Interviewer: We start with a 68-residue minibinder against FAD synthase from Methanomicrobiales.

Target sequence: MIRVVATGTFDILHPGHLWYLEESAKLGDELYVIVARDANIRHKPRPVIPEEQRLVMVAALKPVTHAVLGDLEDMFRPIREIKPDIITLGCNQHFDPETLQKALEKQNIRAQVVRISEHSSSPFTSSRDIVRKIAELTHQRSQTRETKEQRECGAV

Starting binder: QEEYKVTGLIVKDGRYIFIVKEPDSKTRSAVIIKNNKLTFFEGDRSKVKKILFKKLSDDEAELRVIAR

A model of the two together, with the target as the first chain:
């Protein structure tokens, strides 16, 4: 029995998330996913989707055996409970794999860290790109409406 | 000719899972051998010239991953 842990925010799901989880699942027999807590996200914008809903969505993905929320105080607690053989990092996660490997060793956690390669072909490979596109479309629609209304409200 | 560095090995259920690093890279990839065959390679196969596996025992094996 080989157990794999994957980690991430998994905000607005996209094919890059699925690639990462499918590749992670191929390393073992069970895939556990630790979904980041809203309060623990400090290096990027707050997620659009609340953590409980992100958990439900991830748990429903085919490659996922189990999904859990991360711990608010101790990032290693869920790892100690799961006891994985392998922990995977995605290609756009900024954690250094060697730094994480050393931290796990200091915690007496015997898991091996693997970084999963990027999938090359999706137009959306981050939740932030999706949010940015939505904001662009929303702004364009507001600008078009405002310009038309000003023109139509012109002098008699 | 450069080689990937083997940094770990997990052996369970007849599978040899090698943790490897590309030359001059911070990546950590995985190579899985079962029944003397490559069954999985995490990473860019286009950078790999040759993969050589040698079983030493049920719990030990060697892997060489030769870069292009």
């Amino acid at each position: 029995m080989i157990r794999v842990v994957a980690t991430g925010t998994f905000d607005i799901l996209h094919p890059g998330h699925l690639w990462y989880l499918e590749e992670s699942a191929k390393l073992g027999d069970e895939l556990y996913v630790i979904v980041a807590r809203d309060a623990n996200i400090r290096h990027k914008p707050r997620p659009v989707i609340p953590e409980e809903q992100r958990l439900v969505m991830v748990a429903a993905l085919k490659p996922v055996t189990h999904a859990v929320l991360g711990d608010l105080e101790d990032m290693f607690r869920p790892i100690r409970e799961i006891k994985p053989d392998i922990i995977t990092l995605g290609c756009n996660q900024h954690f250094d794999p060697e730094t994480l490997q050393k931290a796990l060793e200091k915690q007496n956690i015997r898991a091996q860290v693997v970084r999963i390669s990027e999938h090359s072909s999706s137009p959306f490979t981050s939740s932030r790109d999706i949010v940015r596109k939505i904001a662009e479309l929303t702004h364009q629609r507001s600008q078009t409406r405002e310009t038309k209304e000003q023109r139509e409200c012109g002098a008699v | 000719q450069e080689e990937y560095k083997v940094t770990g090995l997990i052996v369970k259920d007849g599978r040899y899972i090698f943790i490897v690093k590309e030359p001059d890279s911070k990546t950590r990839s995985a190579v899985i051998i079962k029944n003397n065959k490559l069954t999985f390679f995490e990473g860019d196969r286009s950078k790999v010239k040759k993969i050589l596996f040698k079983k030493l025992s049920d719990d030990e094996a060697e892997l060489r991953v030769i870069a292009r």

How does it sit?

Designer: Every structure and outcome here is computed rather than measured. The binder lays a sheet against the target, with binder Ile10, Ile17, Ala30, Ile32 and Phe40 covering a patch that includes target Ile2, Leu27, Ile86 and Val114. Binder Lys12 and Arg15 form salt bridges with target Asp85 and Asp29, while binder Lys21 and Arg28 both reach target Glu98.

Interviewer: Would E2P+K5E+K12R be worth keeping?

Designer: Yes, predicted binding improves, making this the best design so far. Binder positions 2, in a loop, and 5, in the first strand, have no lasting target contact before or after. Further along that strand, Arg12 keeps the salt bridge to target Asp85 and adds a hydrogen bond to the backbone of target Met1. This variant alone cannot say which edit matters.

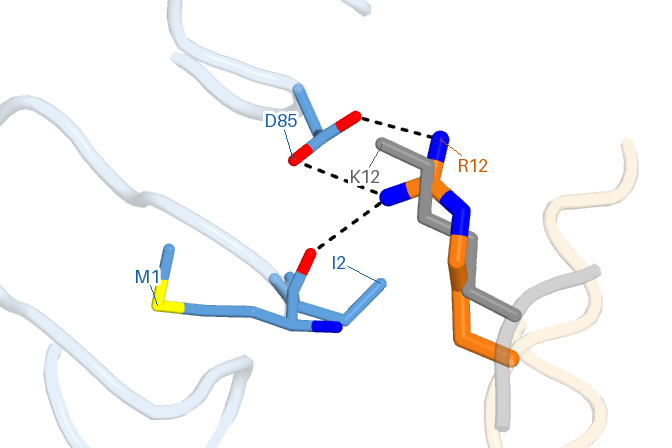
K12R beside target Met1, Ile2 and Asp85, with the old side chain gray, the new one orange and target residues blue. Dashes in these pictures mark polar contacts in a single prediction; the description keeps to bonds found in a majority of the models.

Interviewer: Is the R15H variant a weaker or stronger partner?

Designer: Far weaker, the predictions say. Arg15, in the binder's second strand, pairs with target Asp29, and with histidine the complex cannot be modelled reliably. Histidine is shorter and mostly neutral, so it probably cannot sustain that salt bridge.

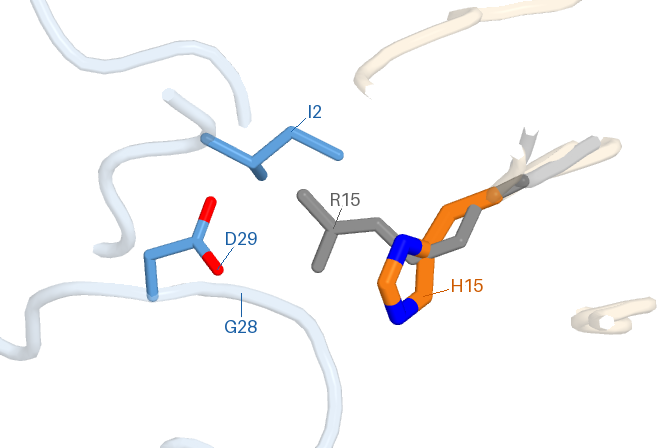
R15H with target Ile2, Gly28 and Asp29.

Interviewer: If R28V were the only difference from the best design so far, would binding stay the same?

Designer: No, it is predicted to fall sharply. Arg28, in the binder's third strand, lies against target Pro97, bridges to Glu98, and hydrogen-bonds to Gln101, Gln112 and the backbone of Val113. Valine retains only the Pro97 contact and a backbone-to-backbone bond with target Arg115, apparently lacking the reach and polarity for the rest.

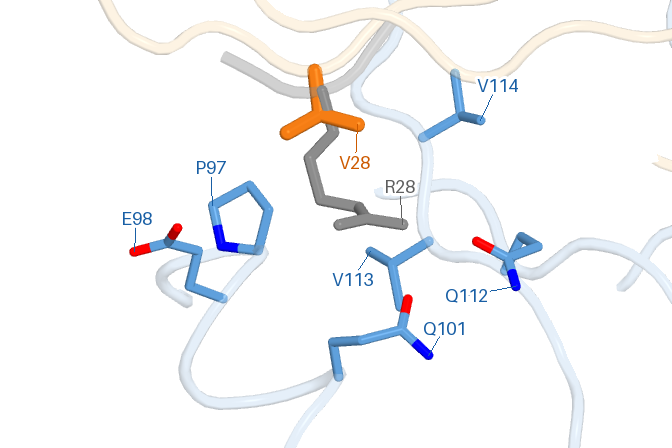
R28V with target Pro97, Glu98, Gln101 and Gln112 to Val114.

Interviewer: Should R12K bind worse than the best design so far?

Designer: Yes, it is expected to. This reversal suggests arginine contributed to the earlier gain. Yet lysine here makes the same contacts with target Met1, Ile2 and Asp85, so they don't explain the difference. Arginine's broader charged group may simply engage them better.

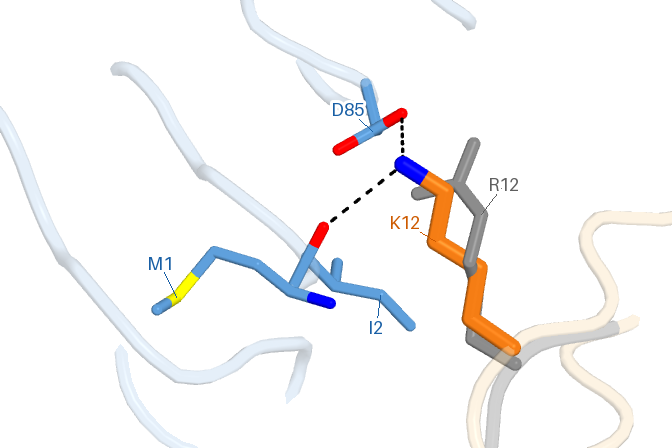
R12K with target Met1, Ile2 and Asp85.

Interviewer: With T7V, is binding tightened or loosened?

Designer: Tightened, in the prediction, and the edit is carried forward. Thr7, in the binder's first strand, has no persistent target contact, and valine only grazes target Gln112, which explains little. Valine suits strands well and might steady the sheet.

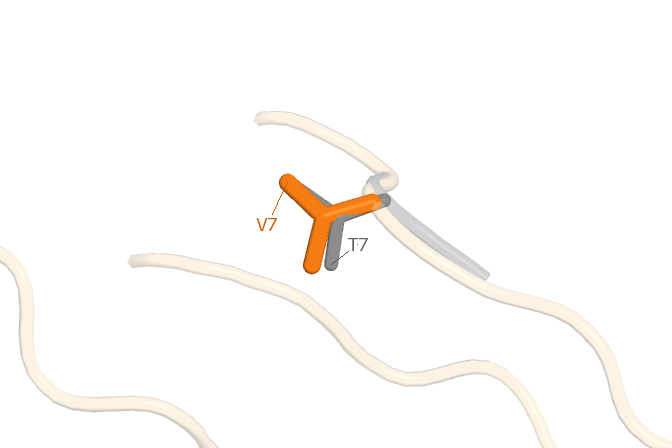
T7V, with no target residue near enough to be drawn.

Interviewer: Does the S29F variant hold on as well as before?

Designer: No, its modelled hold is much poorer. Ser29, in the binder's third strand, just brushes target Val114, and phenylalanine adds only a faint touch on Arg115. Meanwhile binder Ala30 shifts from target Val114 to Leu27, so the bulky ring may disturb how the strand sits.

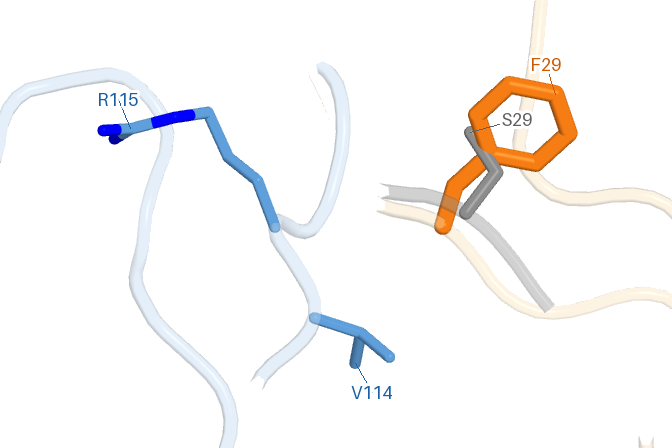
S29F with target Val114 and Arg115.

Interviewer: Would I19R+A30H+E42V be worth adopting?

Designer: No, predicted binding declines steeply, and no dependable arrangement emerges. Binder Ile19 and Ala30, in the second and third strands, both normally meet target Val114, while loop residue Glu42 hydrogen-bonds to target Ser117. Charge or bulk over that nonpolar spot could be the trouble, but the edits cannot be separated.

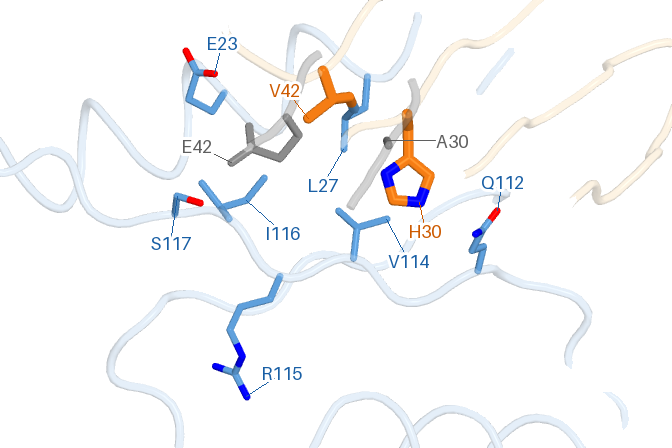
E42V and A30H with target Glu23, Leu27, Gln112 and Val114 to Ser117.

Interviewer: Does R12A make a weaker or stronger partner?

Designer: A much weaker one, by the computation. Alanine still touches target Ile2 but loses the Asp85 salt bridge and the Met1 hydrogen bond. With lysine falling between alanine and arginine, this position seems to reward a long, positive side chain.

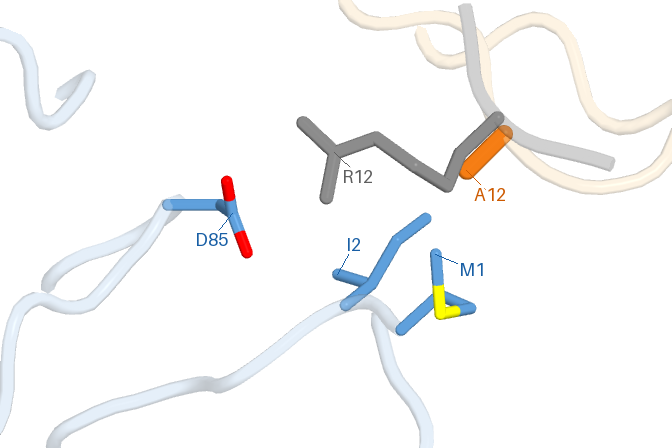
R12A with target Met1, Ile2 and Asp85.

Interviewer: Would binding remain the same with R15L+R28Q+F40L?

Designer: No, a large decrease is predicted, with no trustworthy placement of the binder. The edits remove the charges facing target Asp29 and Glu98, along with the fourth-strand ring that rests on target Lys26 and Leu27. Any of those losses could contribute.

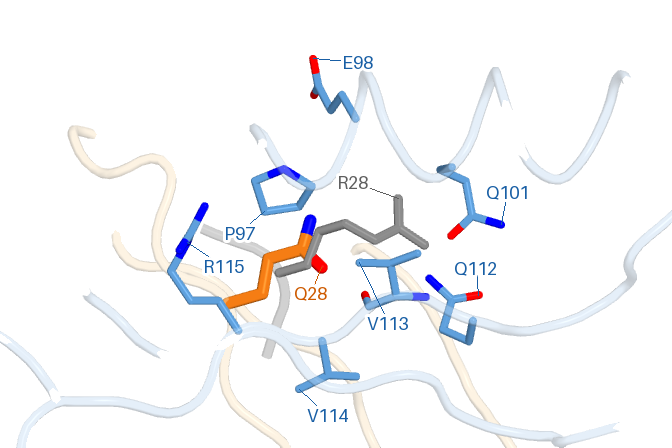
R28Q with target Pro97, Glu98, Gln101 and Gln112 to Arg115.

Interviewer: Should F40Y bind worse than the best design so far?

Designer: No, it is expected to bind about equally, so Phe40 stays. Tyrosine keeps the ring against target Lys26 and Leu27 and adds a hydrogen bond to Glu23 in the same helix. An exposed hydrogen bond competes with water, which may be why it brings no clear gain.

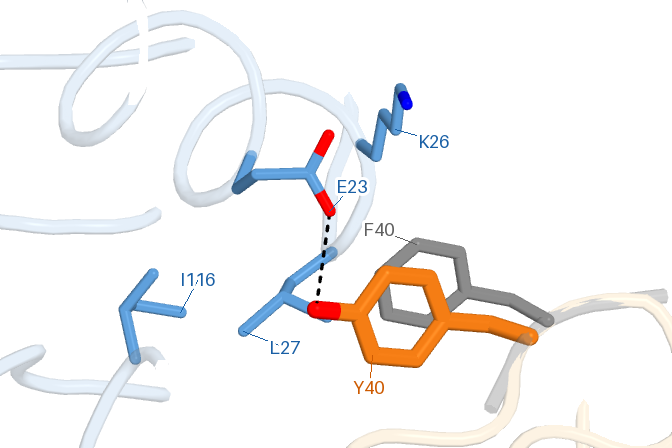
F40Y with target Glu23, Lys26, Leu27 and Ile116.

Interviewer: Does I10L+F40R+E42L tighten or loosen binding?

Designer: It loosens it greatly in the model. Leu10, in the binder's first strand, keeps isoleucine's contacts with target Asp85, Ile86 and Gln112. Binder Arg40 loses target Leu27, while Leu42 gains it and gives up Ser117. Binder Arg12 also loses target Met1. Replacing the ring with a charge beside target Lys26 is one plausible cause, but it isn't isolated.

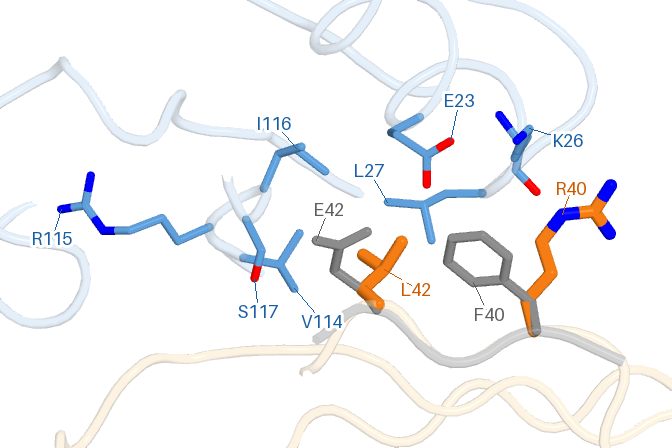
E42L and F40R with target Glu23, Lys26, Leu27 and Val114 to Ser117.

Interviewer: Does the R28M variant hold on as well?

Designer: No, far less well, as computed. Methionine is long enough to lie along target Pro97, Glu98 and Val113, but the salt bridge and side-chain hydrogen bonds vanish, and binder Lys21 loosens its contact with Glu98. Length alone seems insufficient.

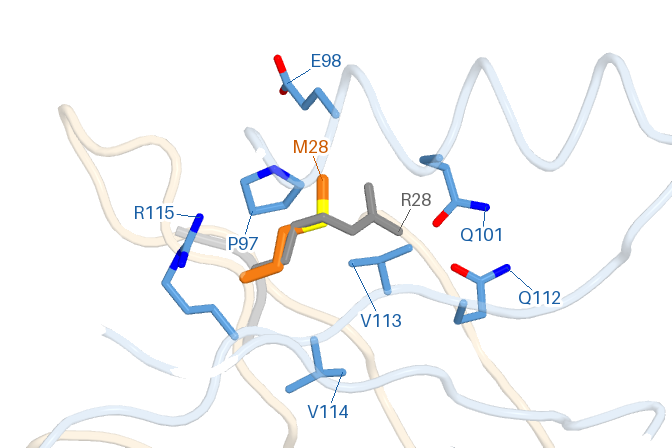
R28M with target Pro97, Glu98, Gln101 and Gln112 to Arg115.

Interviewer: Would E42T be worth keeping?

Designer: Yes, predicted binding improves, and it joins the best design so far. Binder Glu42 hydrogen-bonds to target Ser117 but sits near the like charge of target Glu23. Threonine gives up that bonding and nestles against target Leu27, Val114 and Ile116. Less repulsion and better nonpolar contact probably outweigh the loss.

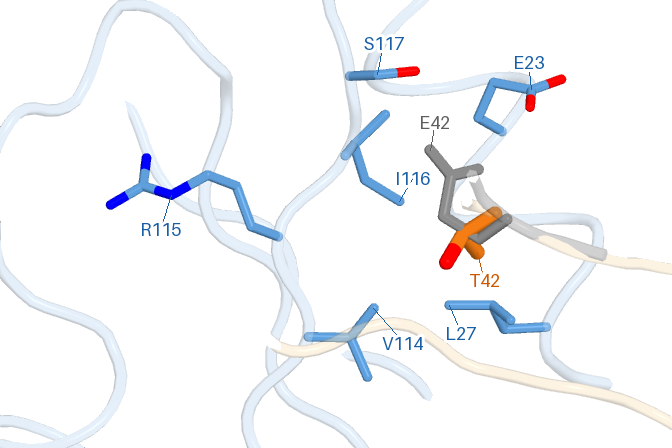
E42T with target Glu23, Leu27 and Val114 to Ser117.

Interviewer: Is R28F a weaker or stronger partner?

Designer: Considerably weaker, according to the prediction. The ring covers target Pro97, Glu98 and Val113 much as methionine does, and likewise offers nothing to the acid or the glutamines. Bulk apparently cannot replace arginine's polar tip.

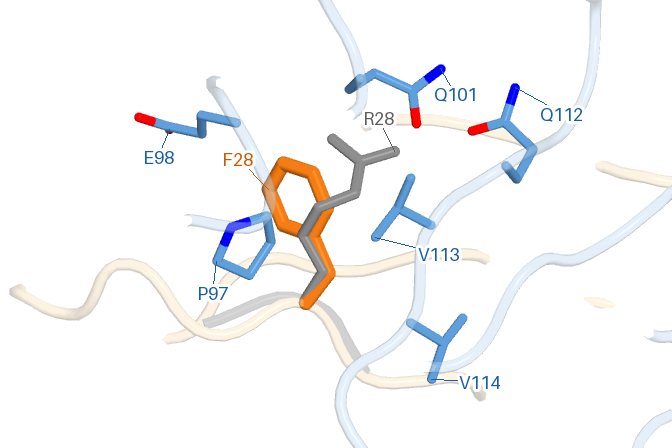
R28F with target Pro97, Glu98, Gln101 and Gln112 to Val114.

Interviewer: If F40H were the only difference, would binding be unchanged?

Designer: No, it is expected to decrease. Histidine hydrogen-bonds to target Glu23 and still meets Lys26, but loses Leu27. Tyrosine also bonds to Glu23 yet keeps Leu27 and holds level, so covering that leucine looks like the important part.

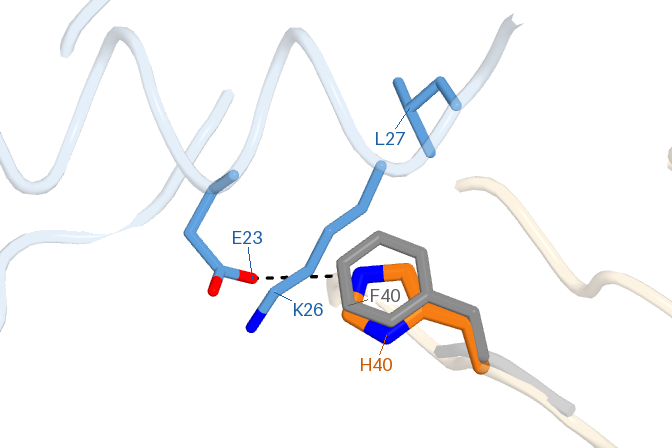
F40H with target Glu23, Lys26 and Leu27.

Interviewer: Should R28E bind worse than the best design so far?

Designer: Yes, far worse in the prediction. Only the backbone bond to target Arg115 survives. Glutamate abandons all of arginine's side-chain contacts and is probably repelled by target Glu98.

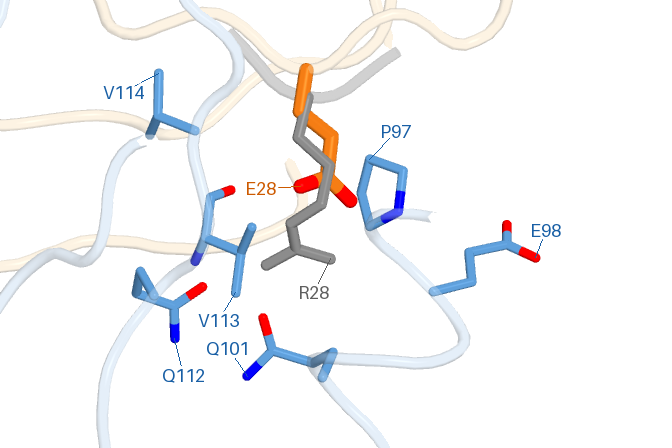
R28E with target Pro97, Glu98, Gln101 and Gln112 to Val114.

Interviewer: Which design comes out best overall?

Designer: The one carrying E2P+K5E+T7V+K12R+E42T. It is predicted to bind far better than the start, with a confidently modelled interface.

Final binder: QPEYEVVGLIVRDGRYIFIVKEPDSKTRSAVIIKNNKLTFFTGDRSKVKKILFKKLSDDEAELRVIAR

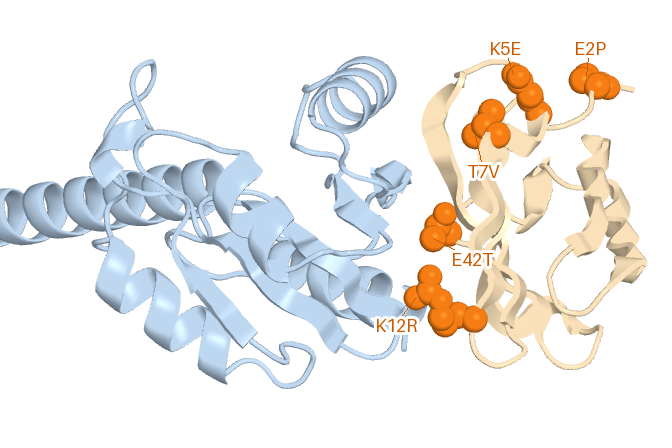
The final complex, with the target pale blue, the binder pale orange and side chains that differ from the start as orange spheres.

Interviewer: What does this target want from a binder?

Designer: The predictions favor arginines facing its acidic residues: binder Arg12 at target Asp85, Arg15 at Asp29, and Arg28 at Glu98 and the nearby glutamines. Backbone pairing at position 28 is not enough, since valine, methionine, phenylalanine and glutamate all keep it and fare badly.

Between those charges, they favor nonpolar cover, with phenylalanine or tyrosine at binder position 40 and small, neutral threonine at 42, both over target Leu27. The binder's isoleucines and Ala30 fill out that surface, though none is changed alone. Valine is preferred at binder position 7 for less clear reasons. They argue against replacing those arginines, putting a bulky ring at position 29, or giving up nonpolar contact with target Leu27 for a hydrogen bond at the edge.